# A nanobody against meiotic coiled-coil protein 1

Our target is meiotic coiled-coil protein 1 from Nototheniidae, possibly a single domain of it: MAGVMRLLVILEEDSRIKLELPNGIPSSVDEVIQEIKNFCGLTNDIRLQYKDADFGTWVNLTSTSELKDLATLKVINVVPSDFILRASGILCG

Our starting nanobody, numbered sequentially along the chain, is: QVQLQESGGGLVQPGGSLRLSCAASGTTVGRNYMGWYRQAPGKERELVASIYGVGGTNYAESVEGRFTISRDNVKNTLYLQMNSLKPEDTAMYYCRDRNGSSWGQGTQVTVSS

The predicted pose of the binder on its target:
Amino acid sequence: MAGVMRLLVILEEDSRIKLELPNGIPSSVDEVIQEIKNFCGLTNDIRLQYKDADFGTWVNLTSTSELKDLATLKVINVVPSDFILRASGILCG
Amino acid sequence: QVQLQESGGGLVQPGGSLRLSCAASGTTVGRNYMGWYRQAPGKERELVASIYGVGGTNYAESVEGRFTISRDNVKNTLYLQMNSLKPEDTAMYYCRDRNGSSWGQGTQVTVSS
Repeated sequence: MAGVMRLLVILEEDSRIKLELPNGIPSSVDEVIQEIKNFCGLTNDIRLQYKDADFGTWVNLTSTSELKDLATLKVINVVPSDFILRASGILCG
Repeated sequence: QVQLQESGGGLVQPGGSLRLSCAASGTTVGRNYMGWYRQAPGKERELVASIYGVGGTNYAESVEGRFTISRDNVKNTLYLQMNSLKPEDTAMYYCRDRNGSSWGQGTQVTVSS
């Protein structure tokens, strides 16, 4: 039981998906993101927010140490700041 | 680039049925998070039903038990079977790959006696 992590993933207002991570929380936020993308069928870049108990609002998830069993994660599409930065003068290639 | 073409709307009496279709290209309907959305006059666009990567589904409370989302991976087509239709289901219906950026023209569903 200590290895299983249950997450509620919110993709949009009426889209809430239960995801179980049988080996617990991965070591990085990027791995959590990849699990969510694979399970839900998302191909674009995303970031995650969690409901912070102290601030009572959604805050960006930057470390998996902030996750607990039964956590709720909101999926946010990443505006392509890398693309905007590349278009403004740091284009690869 | 993702292209989605909705069809199958029309005028139907309360209690009737319609099946909407969404022919897709530039996306893999059998893998990607796909959804049906609707917008009634004067209201915000809302999610009606979605089907996600591993095949699970999600429904708005107002349509659960009456609507069924499905997909045909060979035809790369998303469907919405709409049964027991009510006047409040009257709206323009759109399909969407959540990974895409554009909304199509949609297909009109009108439930009226």

Every structure and binding effect here is a model prediction, and none is an experimental finding.

## S50M/N58E/N99Y

We begin with S50M/N58E/N99Y. Binder S50 grazes target S15, while binder N58 and N99 hydrogen-bond to the target backbone, the first at D14 and the second at G41 and T43. If these replacements were made, binding would probably be severely compromised. The mutant has no reliable placement, perhaps because larger side chains disrupt those bonds. The starting design remains our best so far, the incumbent.

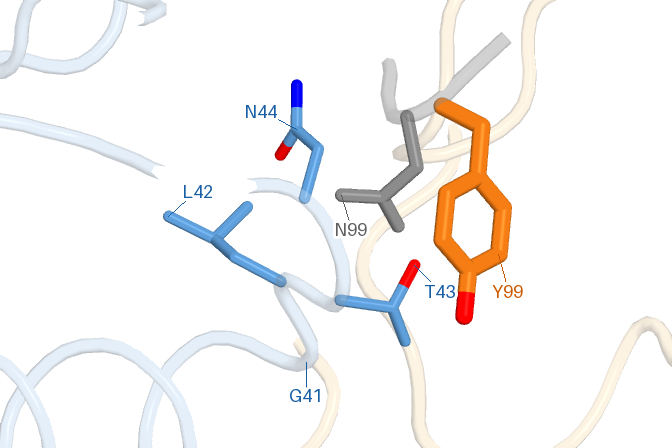
N99Y overlaid on the incumbent's pose near target G41 to N44, with the old side chain gray, the new orange and target residues blue. Only one of the repeated predictions is pictured each time, with dashes for its possible hydrogen bonds; a bond that most other predictions lack is treated as absent in the text.

## Y52A

Y52A removes a CDR2 ring that rests against target I17, F39 and C40. After this replacement, predicted affinity is higher. Alanine still touches target I17 and C40, binder S50 and G55 gain hydrogen bonds, and binder N58 switches its bond from the backbone of target D14 to that of R16. The smaller residue may let its neighbours settle closer. We carry Y52A forward.

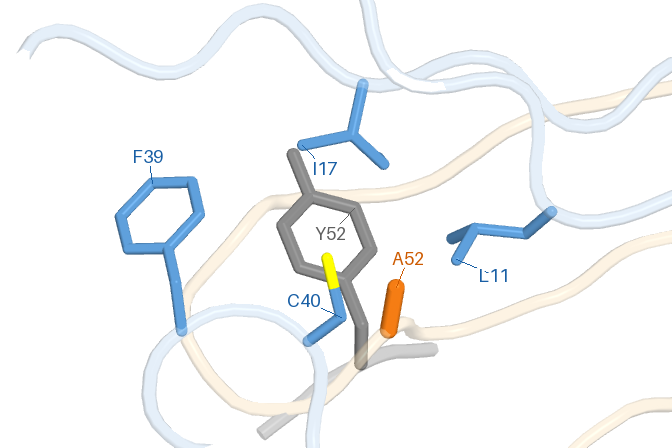
Y52A beside target L11, I17, F39 and C40.

## V54T/N58Y/N99S

Binder V54, N58 and N99 bond to the target backbone around F39, R16 and T43, respectively. If V54T/N58Y/N99S is introduced, binding is expected to weaken sharply. No dependable complex emerges. Losing both asparagine amides could be responsible, though we cannot separate the replacements.

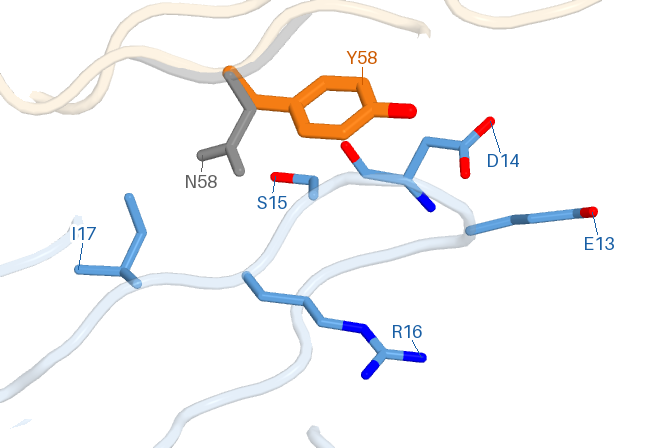
N58Y overlaid on the incumbent's pose near target E13 to I17.

## S50N/A52V/N58Q/N99Y

Binder S50, A52 and N58 together cover target S15 to I17, while binder N99 lies against target L42 and T43. We look at S50N/A52V/N58Q/N99Y, and the predicted call is greatly reduced binding. The mutant cannot be placed with confidence. Every side chain grows, so crowding is plausible.

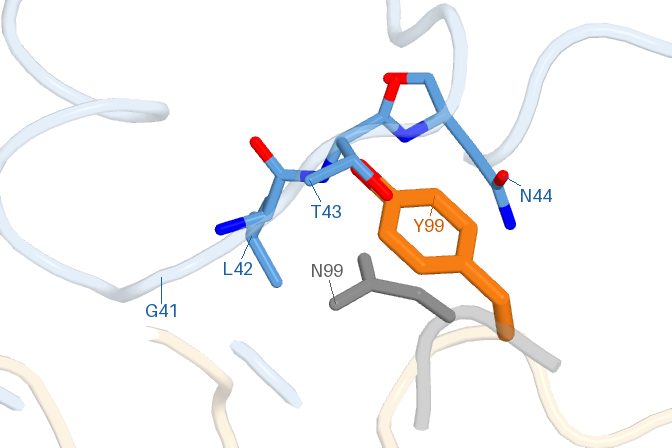
N99Y overlaid on the incumbent's pose near target G41 to N44.

## R98W

In CDR3, R98 hydrogen-bonds to target N77 and the backbone of target L11. With R98W, the binder likely ranks far below the incumbent. We get no trustworthy pose, suggesting that in this setting an indole cannot make up for arginine's polar contacts.

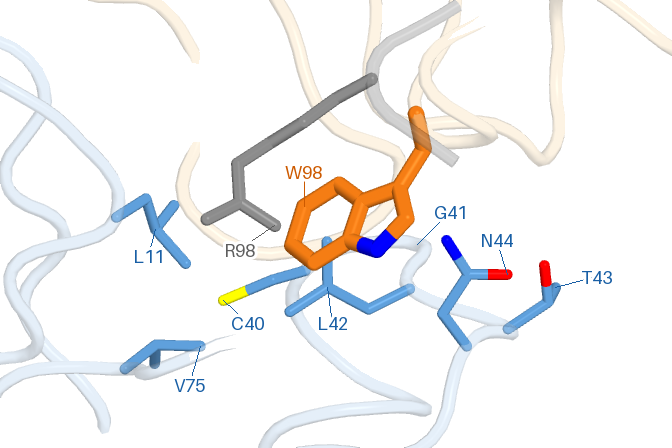
R98W overlaid on the incumbent's pose near target L11, L42 and V75.

## N58Q/R98Q/N99Y

Now consider binder N58, R98 and N99, whose hydrogen-bond partners include target R16, L11 and T43, respectively. If N58Q/R98Q/N99Y were made, binding would probably be compromised. The nanobody sits differently, with Q58 against target L85 and Q98 against target N44, P80 and F83. The original side chains may help fix its orientation.

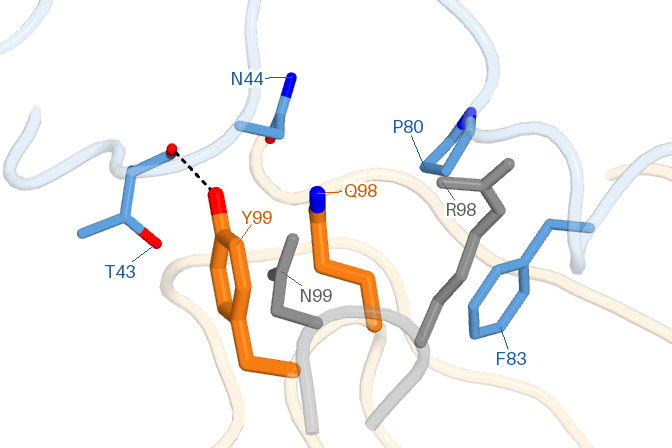
R98Q/N99Y near target T43, N44, P80 and F83, with the incumbent overlaid.

## N32K

In CDR1, N32 only brushes target G41 and T43. After N32K, computed affinity is lower. Lysine also makes just glancing contact, and binder N99 loses a hydrogen bond to target N44. That indirect loss may be the cost. The Y52A design is still our incumbent.

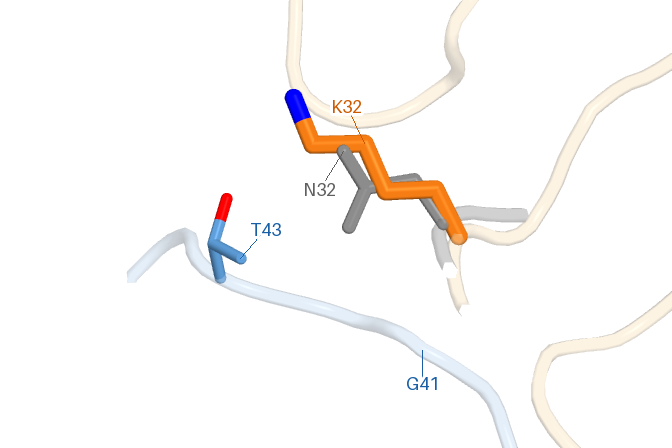
N32K beside target G41 and T43.

## N32K/V54S/R98W/N99Q

Binder N32 brushes the target's G41, V54 rests on its F39, R98 bonds to its L11 and N77, and N99 follows its G41 to N44 loop. If N32K/V54S/R98W/N99Q is introduced, binding is predicted to improve, and this becomes the incumbent.

Binder W98 now spreads over target L11, E12, L42, V75 and N77. Binder Q99 bonds to target N77 and the T43 and N44 backbone, while binder S54 adds a bond to the backbone of target F39. Notice that N32K and R98W each lose alone. Perhaps the longer glutamine takes over arginine's bond to target N77, freeing tryptophan to cover nonpolar surface, but no mutant isolates this.

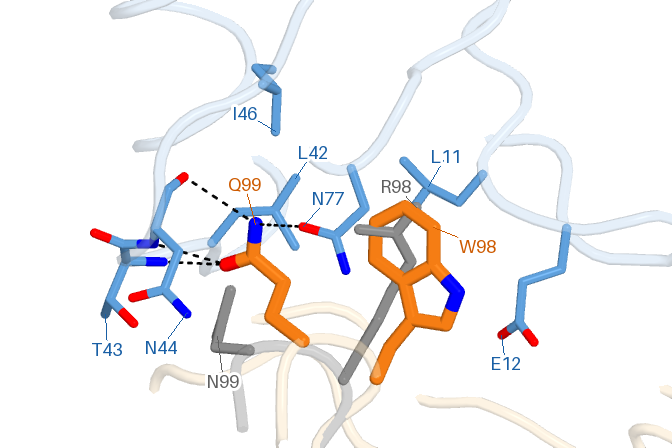
R98W/N99Q near target L11, L42, T43, N44 and N77, with the previous binder overlaid.

## Y33S/N58G/Y59Q/S102R

Binder Y33 lies against target L11, I17 and L42 and bonds to target E12 and S15. Binder N58 bonds to target R16, Y59 skims target D14, and S102 has no lasting contact. For Y33S/N58G/Y59Q/S102R, the predicted call is much weaker binding. The pose changes, leaving binder S33 against target N38. Removing the ring probably removes an anchor.

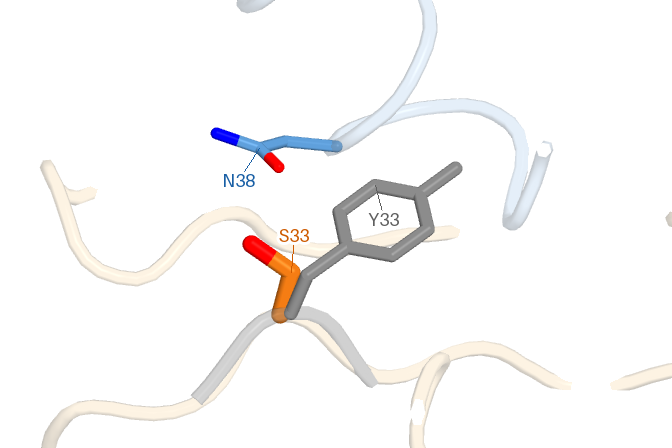
Y33S near target N38, with the incumbent overlaid.

## G56N

Binder G56 makes no consistent target contact. With G56N, the binder likely ranks alongside the incumbent, which we keep. Asparagine merely grazes target F39, while binder Y33 loses touch with target I17 and binder S54 gives up its added bond. These changes seem to matter little overall.

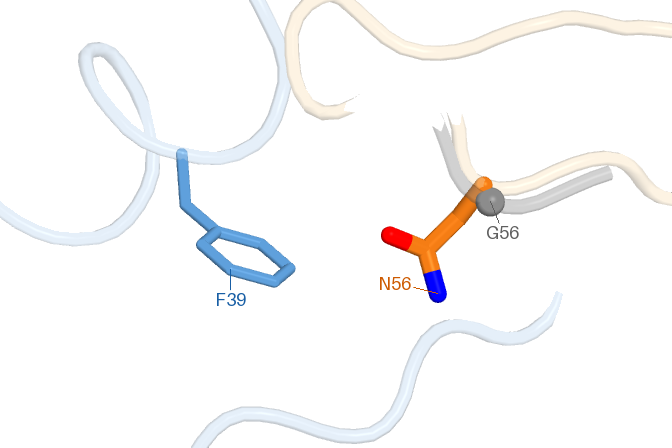
G56N beside target F39.

## R31S/G53M/N58Q/Y59H

Binder G53 and N58 bond to the target backbone at C40 and R16, while binder R31 and Y59 are peripheral. If R31S/G53M/N58Q/Y59H were made, binding would probably suffer badly. Both bonds survive, and methionine meets target N38 and G41, but binder Y33 loses its hold on target E12. Added bulk may displace that tyrosine.

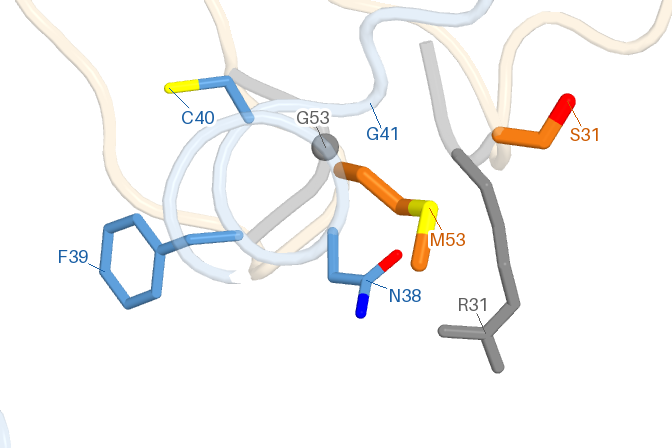
R31S/G53M beside target N38 to G41.

## K32N/W98F/Q99R

Binder K32 skims target T43, W98 covers target L11 and L42, and Q99 bonds to target T43, N44 and N77. After K32N/W98F/Q99R, modelled affinity is far lower. No convincing complex forms. A smaller ring beside a longer, charged residue may spoil the CDR3 fit.

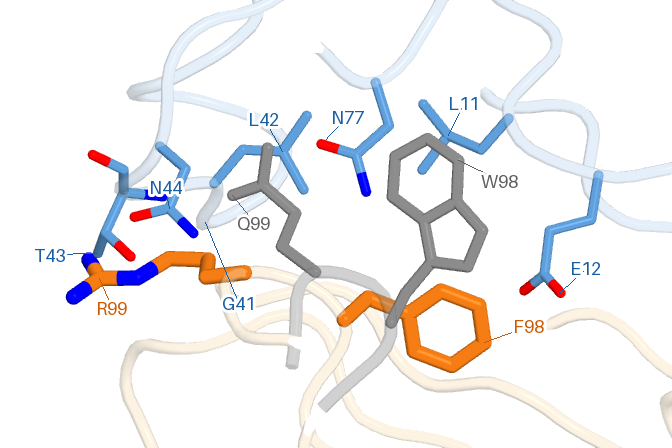
W98F/Q99R overlaid on the incumbent's pose near target L11, L42, N44 and N77.

## R31E/Y33M/S54M

Binder R31 brushes target G41, Y33 bonds to target E12 and S15, and S54 bonds to target F39. If R31E/Y33M/S54M is introduced, binding is expected to weaken greatly. The placement becomes uncertain. Methionine supplies neither of the lost hydroxyls, which may explain the drop.

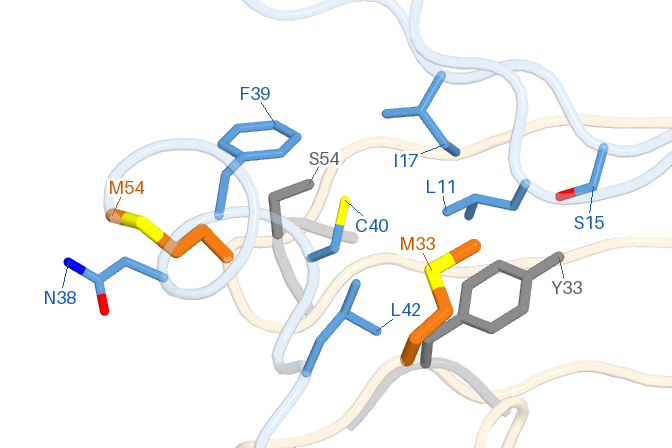
Y33M/S54M near target L11, S15, F39 and L42.

## R31L/G53E/S101F

Binder G53 pairs backbone to backbone with target C40, while binder R31 and S101 make little or no steady contact. Looking at R31L/G53E/S101F, we get a prediction of sharply reduced binding. There is no reliable pose to inspect, but glutamate may obstruct the close approach that glycine allows.

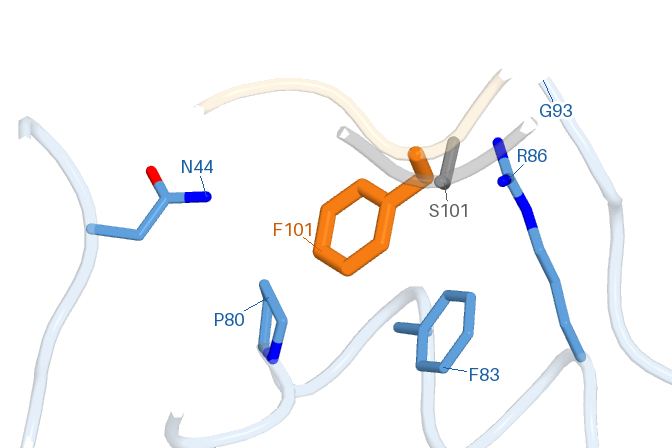
S101F overlaid on the incumbent's pose near target N44, P80, F83 and R86.

## R31G/Y33R/A52R/G53L

Binder R31 skims target G41, Y33 rests on target L11 and L42, and A52 and G53 meet target C40. With R31G/Y33R/A52R/G53L, the binder likely ranks far below the incumbent. Its position is unresolved. Burying two arginines against this largely nonpolar patch is presumably costly.

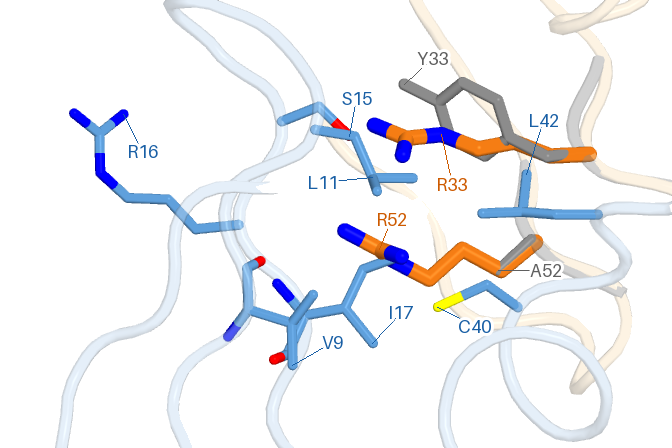
Y33R/A52R overlaid on the incumbent's pose near target L11, I17, C40 and L42.

## S50K

Binder S50 hydrogen-bonds to target S15. If S50K were made, binding would probably be heavily compromised. No credible arrangement appears, and we can infer that a site suited to a small hydroxyl has little room for a long, charged chain.

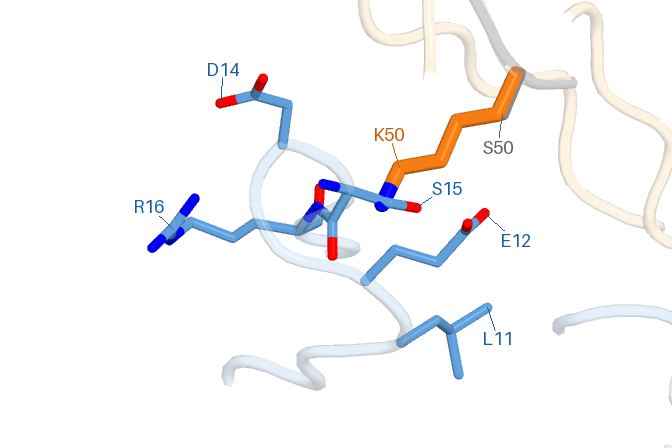
S50K overlaid on the incumbent's pose near target E12, D14 and S15.

## A52Y/G56N/G100Y

Binder A52 touches target C40, while binder G56 and G100 have no steady partners. After A52Y/G56N/G100Y, predicted affinity is higher, giving us a new incumbent.

The restored Y52 contacts target L11, I17 and C40 and bonds to target S15 and the R16 backbone, bonds it lacks in the starting design. Binder N56 meets target I17, and binder K32 gains a bond to target T43. Tyrosine seems to fit differently in these surroundings, though we cannot credit it alone. Contacts reveal no role for binder Y100.

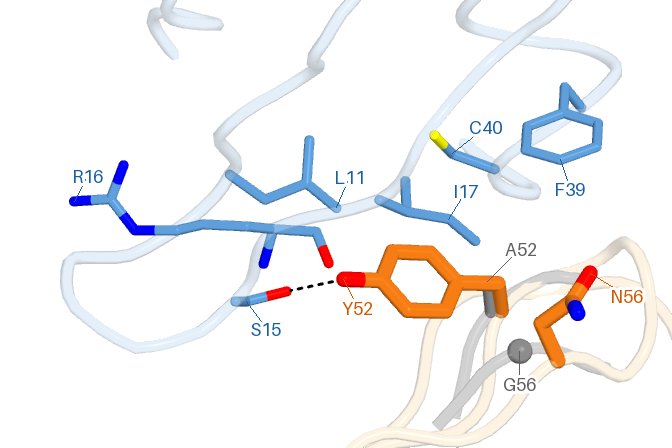
A52Y/G56N beside target L11, S15, R16, I17 and C40.

## K32N/Y52A/W98F/Q99R

Binder K32 bonds to target T43, Y52 and W98 share target L11, and Q99 bonds to target T43, N44 and N77. If K32N/Y52A/W98F/Q99R is introduced, binding is predicted to weaken drastically. No dependable pose remains. Three of these replacements have already lost together, so we need not blame Y52A.

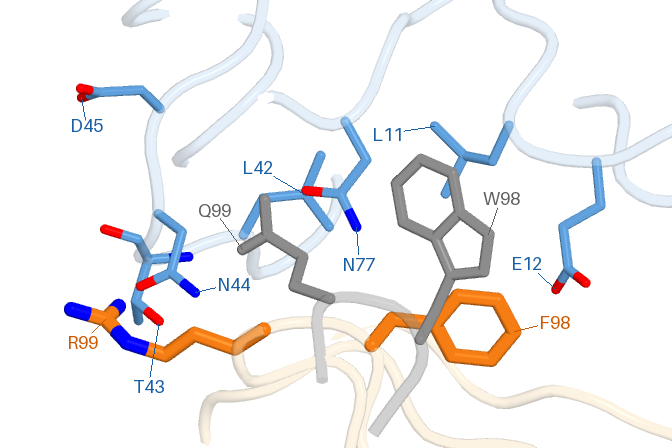
W98F/Q99R overlaid on the incumbent's pose near target L11, L42, T43 and N77.

## What the target wants

Our best design carries N32K/V54S/G56N/R98W/N99Q/G100Y. Its interface is confidently modelled, and it is predicted to bind far better than the start: QVQLQESGGGLVQPGGSLRLSCAASGTTVGRKYMGWYRQAPGKERELVASIYGSGNTNYAESVEGRFTISRDNVKNTLYLQMNSLKPEDTAMYYCRDWQYSSWGQGTQVTVSS

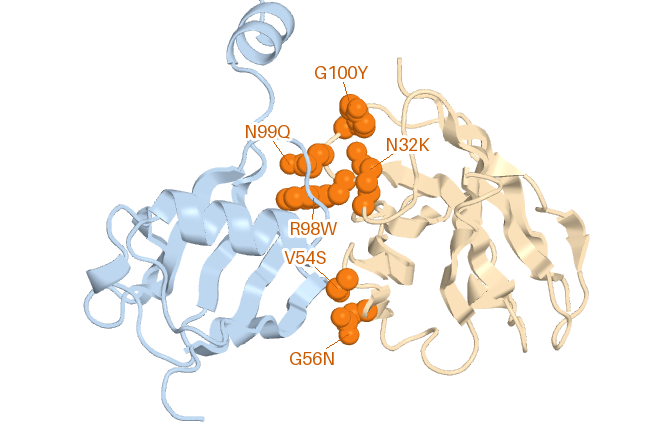
The final complex, with the target pale blue, the binder pale orange and side chains that differ from the start as orange spheres.

The predictions favor aromatic side chains over target L11, I17 and L42, supplied by binder Y33, Y52 and W98. The tyrosines also provide hydrogen bonds around target E12 and S15, supported by framework Y37. Along the target's F39 to N44 stretch, they favor backbone hydrogen bonding, with glycine at binder position 53, serine at 54 and an amide at 99, where glutamine also reaches target N77.

They disfavor lysine at binder position 50, and combinations that replace Y33, enlarge G53 or put tyrosine or arginine at 99. They also favor judging replacements in context: binder K32 and W98 lose alone yet belong to a winning set with S54 and Q99, and both alanine and tyrosine at 52 appear in predicted gains.